The target is a CADD family putative folate metabolism protein from Rickettsiales.

Target sequence: MQNFISTLFQKIKPFHLLKHPFYNKWSNGELNKEVLKEYSKQYFHHVEAFPRCISSIHSNCNELENRQVLLGNLIEEEDKENSHPDLWLKFSNGLGVDSKDVKSVKLNQETKDLIDEFLNIARSSYAKGLGSLYAYEYQIPEVAKSKIMGLSKFYGINDEETIKFFNVHINADEWHSEECLGLLKKLNSKKDQEDAIEGAHELSKLMWNFLTGVDKSTAHIQ

Starting binder sequence: SMADDLEKLYKKMKAQGSPPAHDFKNVLRKVKGAKSYEELKRYGRWLLKIFKNYPNADEDEKKELKKILKKYLGEDFEKILKEVEQ

The two are predicted to dock like this:
């Protein structure tokens, strides 16, 4: 158990998103606002697809009590009043981007890869999907805090409605990741543990590559 | 019960449009499903973190939360509070 979790962290640590040049620029106010707008349009499609990844992992979970943990996560992502895709649209709108433009943006290849491969991982096996989910969620509270600070300090964006997605994810992904870690610790077989590590590693690279794709696609705006 | 007292606080928070209400609701659902004291401690910790993450949260709501958690978690509340507040 401890060796398995330690190995998983060793695999994903090099791809921690706050190490990425894109988020370094965010934290230092070095992103052109047009780059922030493009990021918001691309990331929406990940946010929109993400609940289906949870649903797919849930579908592969045989144990009711464990499946109910995943159901709780899914219910929060698709809250009737404040669905997380809708909260993201409010962020994009706060940047001055119309929701129509968010939904119709031409996706970078890296964005398509993130969406398609995360779904493939989530559908493959319970263990692999669970590892990928953790690799995403464990870092999001820290990333969300950093984004809020940068938006306020460098772009004058701090109204509650525009930043609500980030505030919600500071809290929600703390307990989502803690719950997901609890489920990971129940994996007893070497095969399941190896699958979870591979899923975590693959997803961490996909998220990193998404940001690189935004950097590449917006290089002409700088 | 802890769930009943938290439900009363949540209803006040929602009626007042309190910023933490959305996150509080999500943890309250977990409290209602808790199967052990250890889960209740964990959920109490998450509720305290919610208020920490909203620095402009209503102080009376925060005090009420602490009162409820102290009632049901006793000395464990003090340890959890210290950990959350550093």

All structures and changes in binding described here come from computation, not from measurement.

The first candidate carries R42H in helix 3 of the binder, where the arginine only grazes the target's E178. The replacement is predicted to be neutral, and the starting sequence remains the best design so far. H42 hydrogen-bonds to E178 and the binder's K25 gains a salt bridge with the target's E81, but these contacts bring no evident advantage.

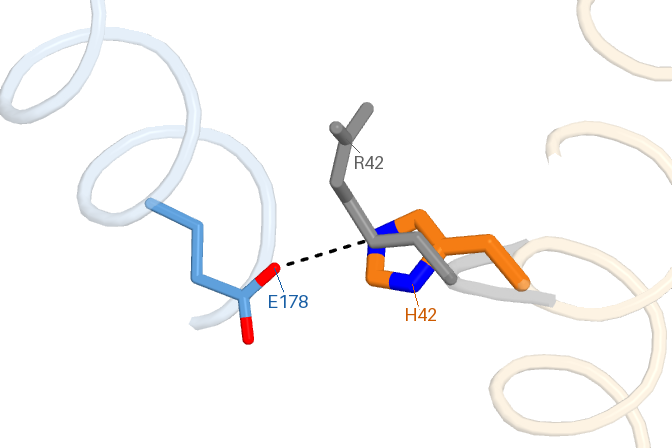
R42H is shown beside E178, with the old side chain in gray, the new one in orange and the target in blue. Here and below, any dashes link polar atoms that lie close in one sampled model; the description keeps to bonds found in a majority of the models.

The next candidate combines D23N in helix 2 with E85L in helix 5. D23 packs against and hydrogen-bonds to the target's N171, while E85 makes no lasting contact. The result is a large predicted gain, and both replacements are carried forward. N23 keeps the hydrogen bond to N171, adds one to the backbone of the target's V168, and packs against V168 and W175. The binder's K49 gains a backbone hydrogen bond to N171, although R29 loses its salt bridge with the target's E76. A neutral amide is probably easier to bury than a carboxylate on this acidic surface. L85 stays clear of the target but also removes a negative charge, so the credit cannot be divided.

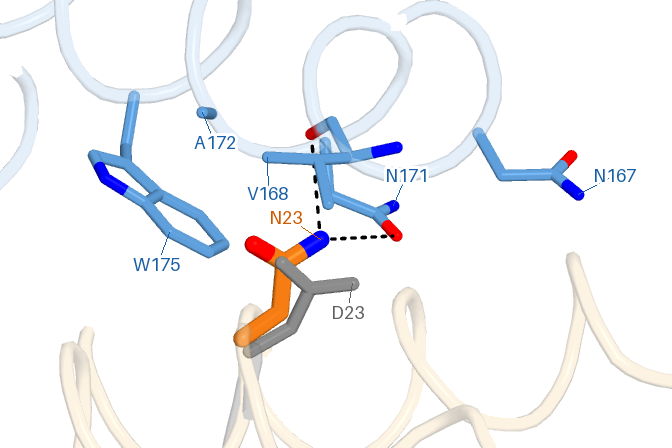
D23N is shown among the target's N167, V168, N171, A172 and W175.

N26K and Y54Q are tried together. N26, in helix 2, rests against the target's E76, and Y54, in the loop after helix 3, rests against its N167. Predicted affinity is far lower, and no reliable binding arrangement emerges. Lysine might seem a natural partner for E76, but it may be too long for the space, or the loss of the tyrosine ring may be responsible.

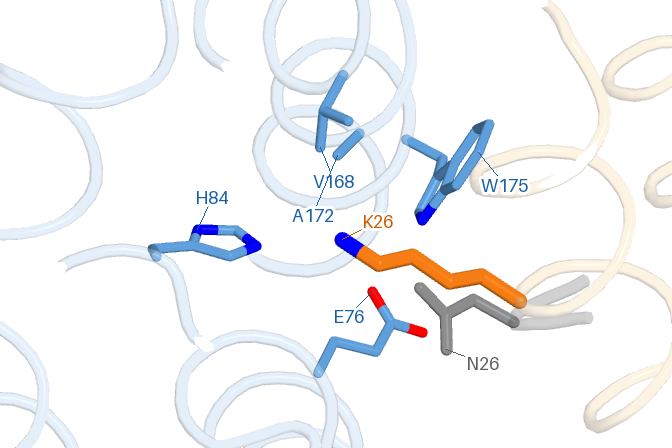
N26K is shown near the target's E76, H84, V168, A172 and W175.

R45Y replaces a helix 3 arginine that forms a salt bridge with the target's E178. It is expected to enhance affinity and becomes part of the best design so far. Y45 makes no persistent contact with the target. Instead, R42 takes over the salt bridge with E178, while N23 loses its hydrogen bond to N171. The benefit is probably indirect, perhaps because neighboring arginines no longer compete for the same glutamate.

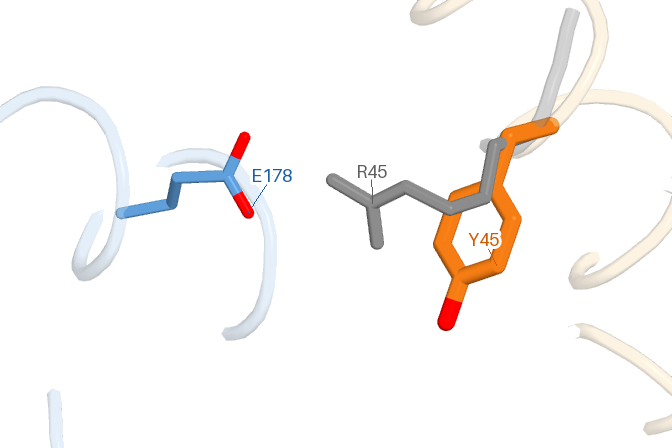
R45Y is shown with the target's E178.

Further along helix 3, I50T alters a side chain packed against the target's N171 and W175. This replacement is predicted to be deleterious and is set aside. T50 hardly reaches either residue, and the binder's N53 loses a hydrogen bond to the backbone of the target's N167. Smaller and more polar than isoleucine, threonine likely leaves the space beside the tryptophan poorly filled.

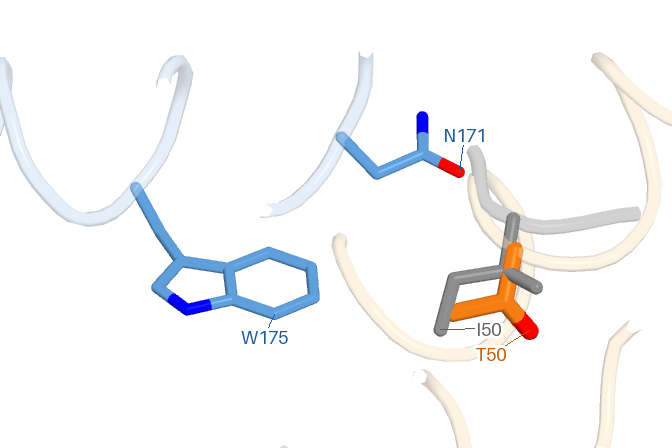
I50T is shown next to the target's N171 and W175.

K49E reverses the charge of the adjacent binder residue, which forms a salt bridge with the target's E174 and a backbone hydrogen bond to N171. A large predicted loss follows. The binder can no longer be placed with confidence, plausibly because attraction to E174 has turned into repulsion.

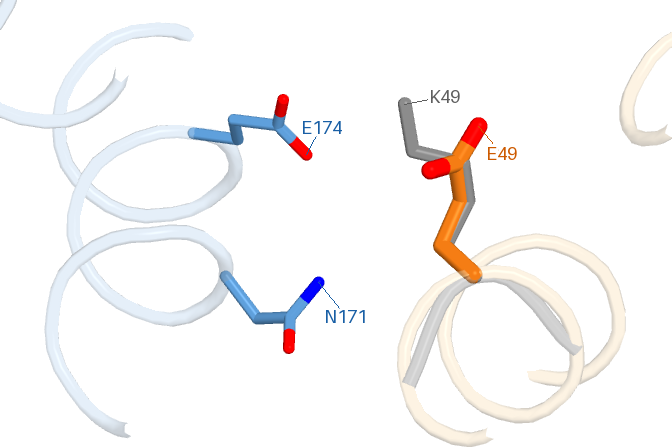
K49E is laid onto the earlier design's pose near the target's N171 and E174.

Another candidate pairs H22I in helix 2 with W46Y in helix 3. H22 lies against the target's D79, N82, K164 and V168, and W46 against E174 and W175. Predicted affinity is essentially unchanged, so neither replacement is kept. I22 preserves the histidine's contacts except for D79. Y46 still packs on W175 but exchanges E174 for E178, to which it also hydrogen-bonds. N23 regains contact with N171, while N53 loses its bond to the N167 backbone. Both positions appear to accept some variation, although opposing effects could be canceling out.

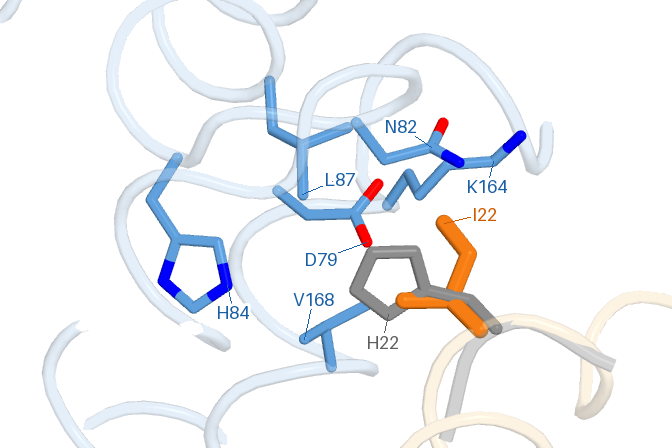
H22I is shown among the target's D79, N82, H84, L87, K164 and V168.

N23Q and V27Y enlarge two helix 2 residues that both touch the target's W175, with N23 also packing on V168 and bonding to its backbone. The pair is predicted to destabilize the complex severely, leaving no dependable model of the interface. Crowding is a likely cause: glutamine moves the amide one carbon farther out, and tyrosine is much bulkier than valine. Either could be at fault.

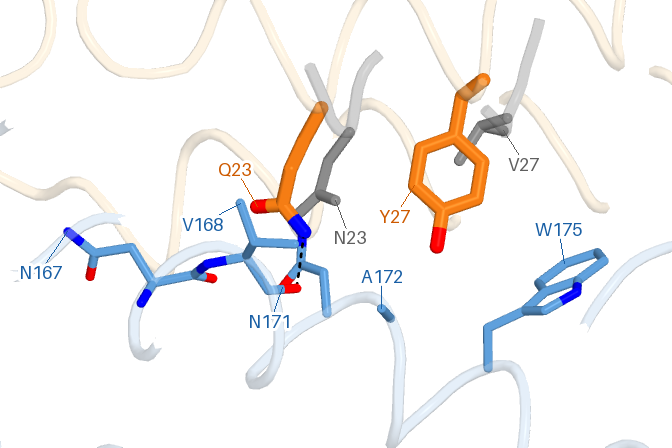
N23Q and V27Y are shown with the target's N167, V168, N171, A172 and W175.

With K14I and R42M, hydrophobic side chains take the place of basic ones. K14, in helix 1, forms a salt bridge with the target's E81, and R42 forms one with E178. This candidate is expected to reduce affinity sharply, and its position on the target is uncertain. Neither new residue can pair with a carboxylate, which may explain the loss. Histidine was tolerated at position 42, but it could still hydrogen-bond to E178, and R45 was then present.

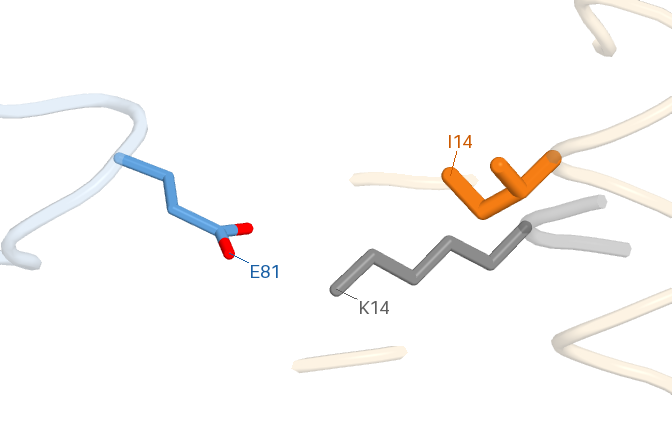
K14I is shown beside the target's E81.

K30E changes a helix 2 lysine that packs on the target's W175 and forms salt bridges with E76 and E179. The predicted loss is large. E30 still touches W175, but its salt bridges are gone, and it probably repels the glutamates. Elsewhere on the binder, N23 loses its bond to the V168 backbone and its packing on W175, and H22 leaves K164. New contacts from N26 to E76, R42 to E179 and Y43 to W175 do not compensate.

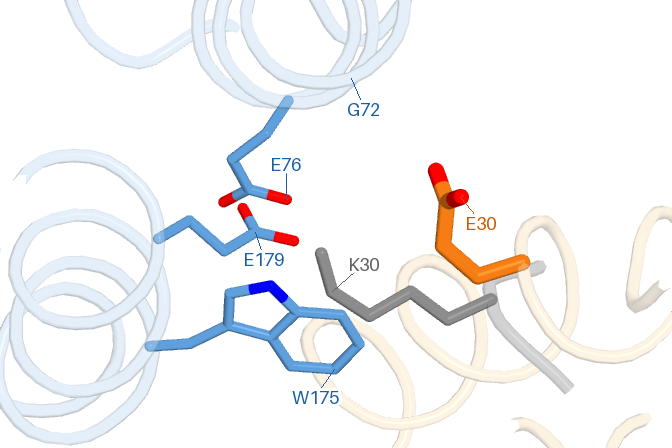
K30E is shown with the target's G72, E76, W175 and E179.

K30R keeps the positive charge facing the target's E76, W175 and E179, and is combined with Y54Q at the N167 contact. Predicted affinity is lower than for the best design so far. R30 retains the lysine's interactions, whereas Q54 only brushes E160 and N167. The binder's R29 now engages E76 and the G72 backbone, and W46 shifts from E174 to E179, but H22 loses K164 and N53 loses the N167 backbone. Poorer packing at position 54 is a reasonable suspect, though a cost from the larger arginine cannot be excluded.

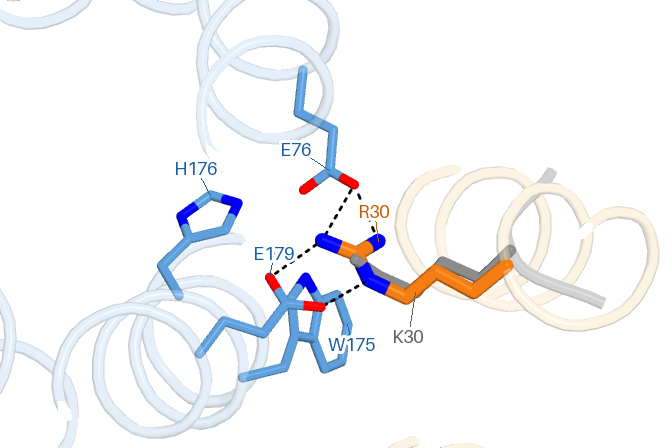
K30R is shown with the target's E76, W175, H176 and E179.

R29E and Y54D introduce acidic residues. R29, in helix 2, lightly touches the target's I75 and E76, while Y54 packs on N167. Together they are predicted to be strongly deleterious. E29 has no stable contact, and D54 sits close to the like charge of the target's E160. The binder also loses the contacts of H22 with K164, K25 with E81 and N53 with the N167 backbone. Repulsion and the missing ring may both contribute.

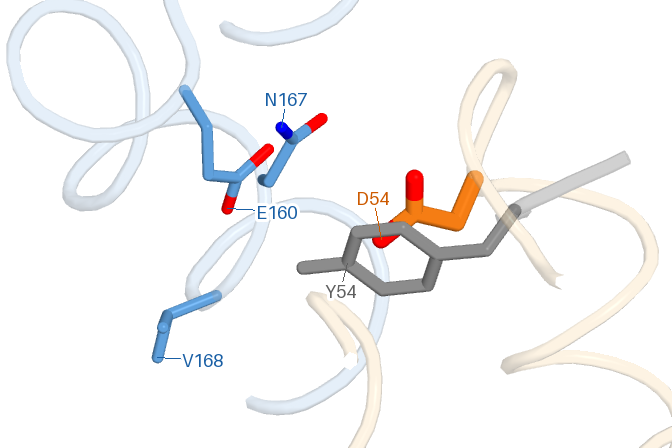
Y54D is shown near the target's E160, N167 and V168.

E39D shortens a helix 3 residue that has no regular contact with the target. There is no appreciable predicted gain or loss, and E39 is retained. D39 also stays out of the interface, so a replacement that preserves the charge presumably matters little here.

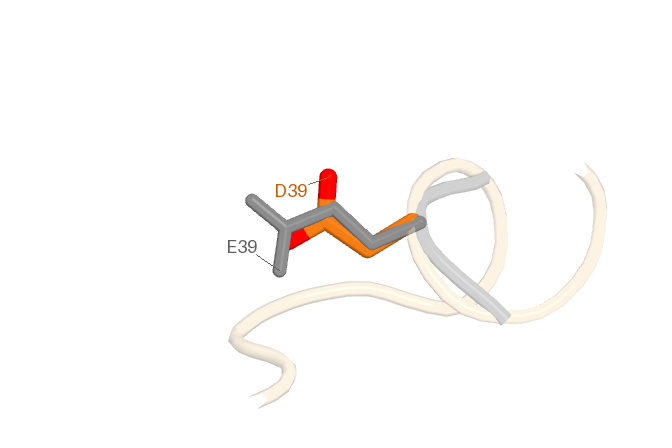
E39D is shown with no target residue close enough to be drawn.

N23R and Y54R add positive charge where N23 meets the target's V168 and W175 and where Y54 meets N167. The candidate is expected to reduce affinity greatly, and no convincing complex is obtained. Although the target surface is acidic overall, these particular partners are uncharged. Arginine may be too large at position 23, a poor substitute for the ring at 54, or both.

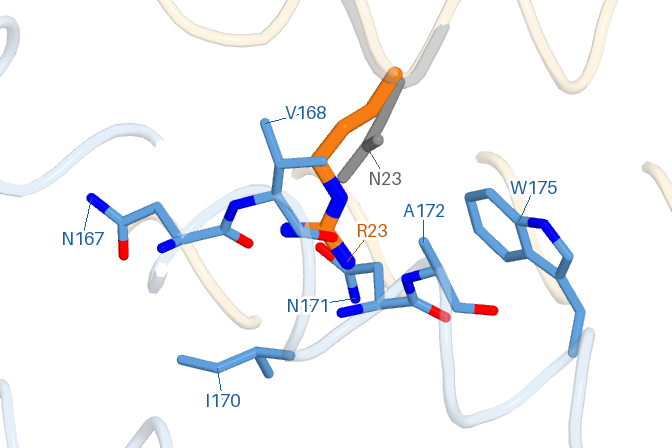
N23R is laid onto the earlier design's pose among the target's N167, V168, I170, N171, A172 and W175.

N23I, made alone, puts a hydrophobic side chain where asparagine packs on the target's V168 and W175 and bonds to the V168 backbone. It is predicted to destabilize the complex greatly, and the binder's placement is again unresolved. Isoleucine cannot supply a side-chain hydrogen bond, and its branched shape may fit badly. Together with the aspartate, glutamine and arginine variants, this suggests a site suited to a short, neutral hydrogen-bond donor.

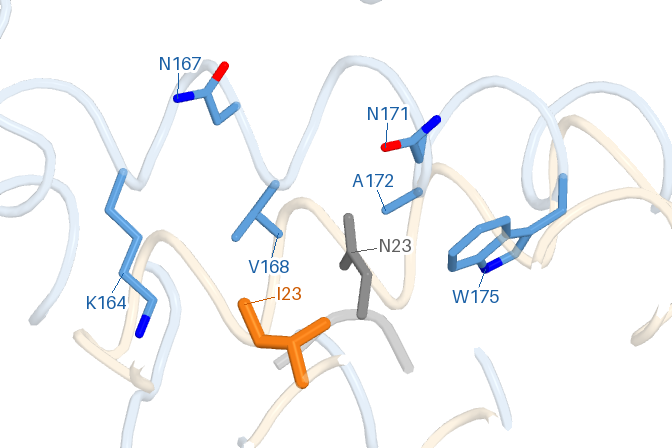
N23I is laid onto the earlier design's pose among the target's K164, N167, V168, N171, A172 and W175.

The best design overall carries D23N, R45Y and E85L. Its interface is modelled with confidence, and its predicted affinity is far higher than that of the starting binder.

Final binder sequence: SMADDLEKLYKKMKAQGSPPAHNFKNVLRKVKGAKSYEELKRYGYWLLKIFKNYPNADEDEKKELKKILKKYLGEDFEKILKEVLQ

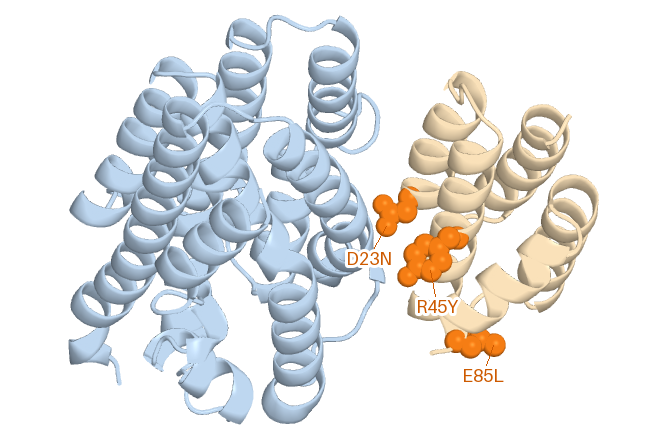
The final complex is shown with the target in pale blue, the binder in pale orange and the side chains that differ from the start as orange spheres.

The predictions favor a binder whose helices 2 and 3 fit closely around the target's V168, N171 and W175. A compact amide is preferred at binder position 23, and a hydrophobic side chain such as isoleucine at 50, with V27 and an aromatic residue at 46 also covering W175. N53 and Y54 extend the interface to N167. Tyrosine seems worth keeping at 54, although it was never replaced alone.

Around this center, the predictions favor positive charges placed to meet the target's carboxylates. The evidence is clearest for K30, facing E76 and E179, and K49, facing E174. Support for K14 at E81 and R42 at E178 comes from their joint replacement. Not every salt bridge needs preserving, since tyrosine is preferred at 45 with R42 available to reach E178. The changes to avoid are acidic residues at 30 or 49, a smaller polar residue at 50, isoleucine at 23 and, less certainly, added bulk at 23, 26 or 27.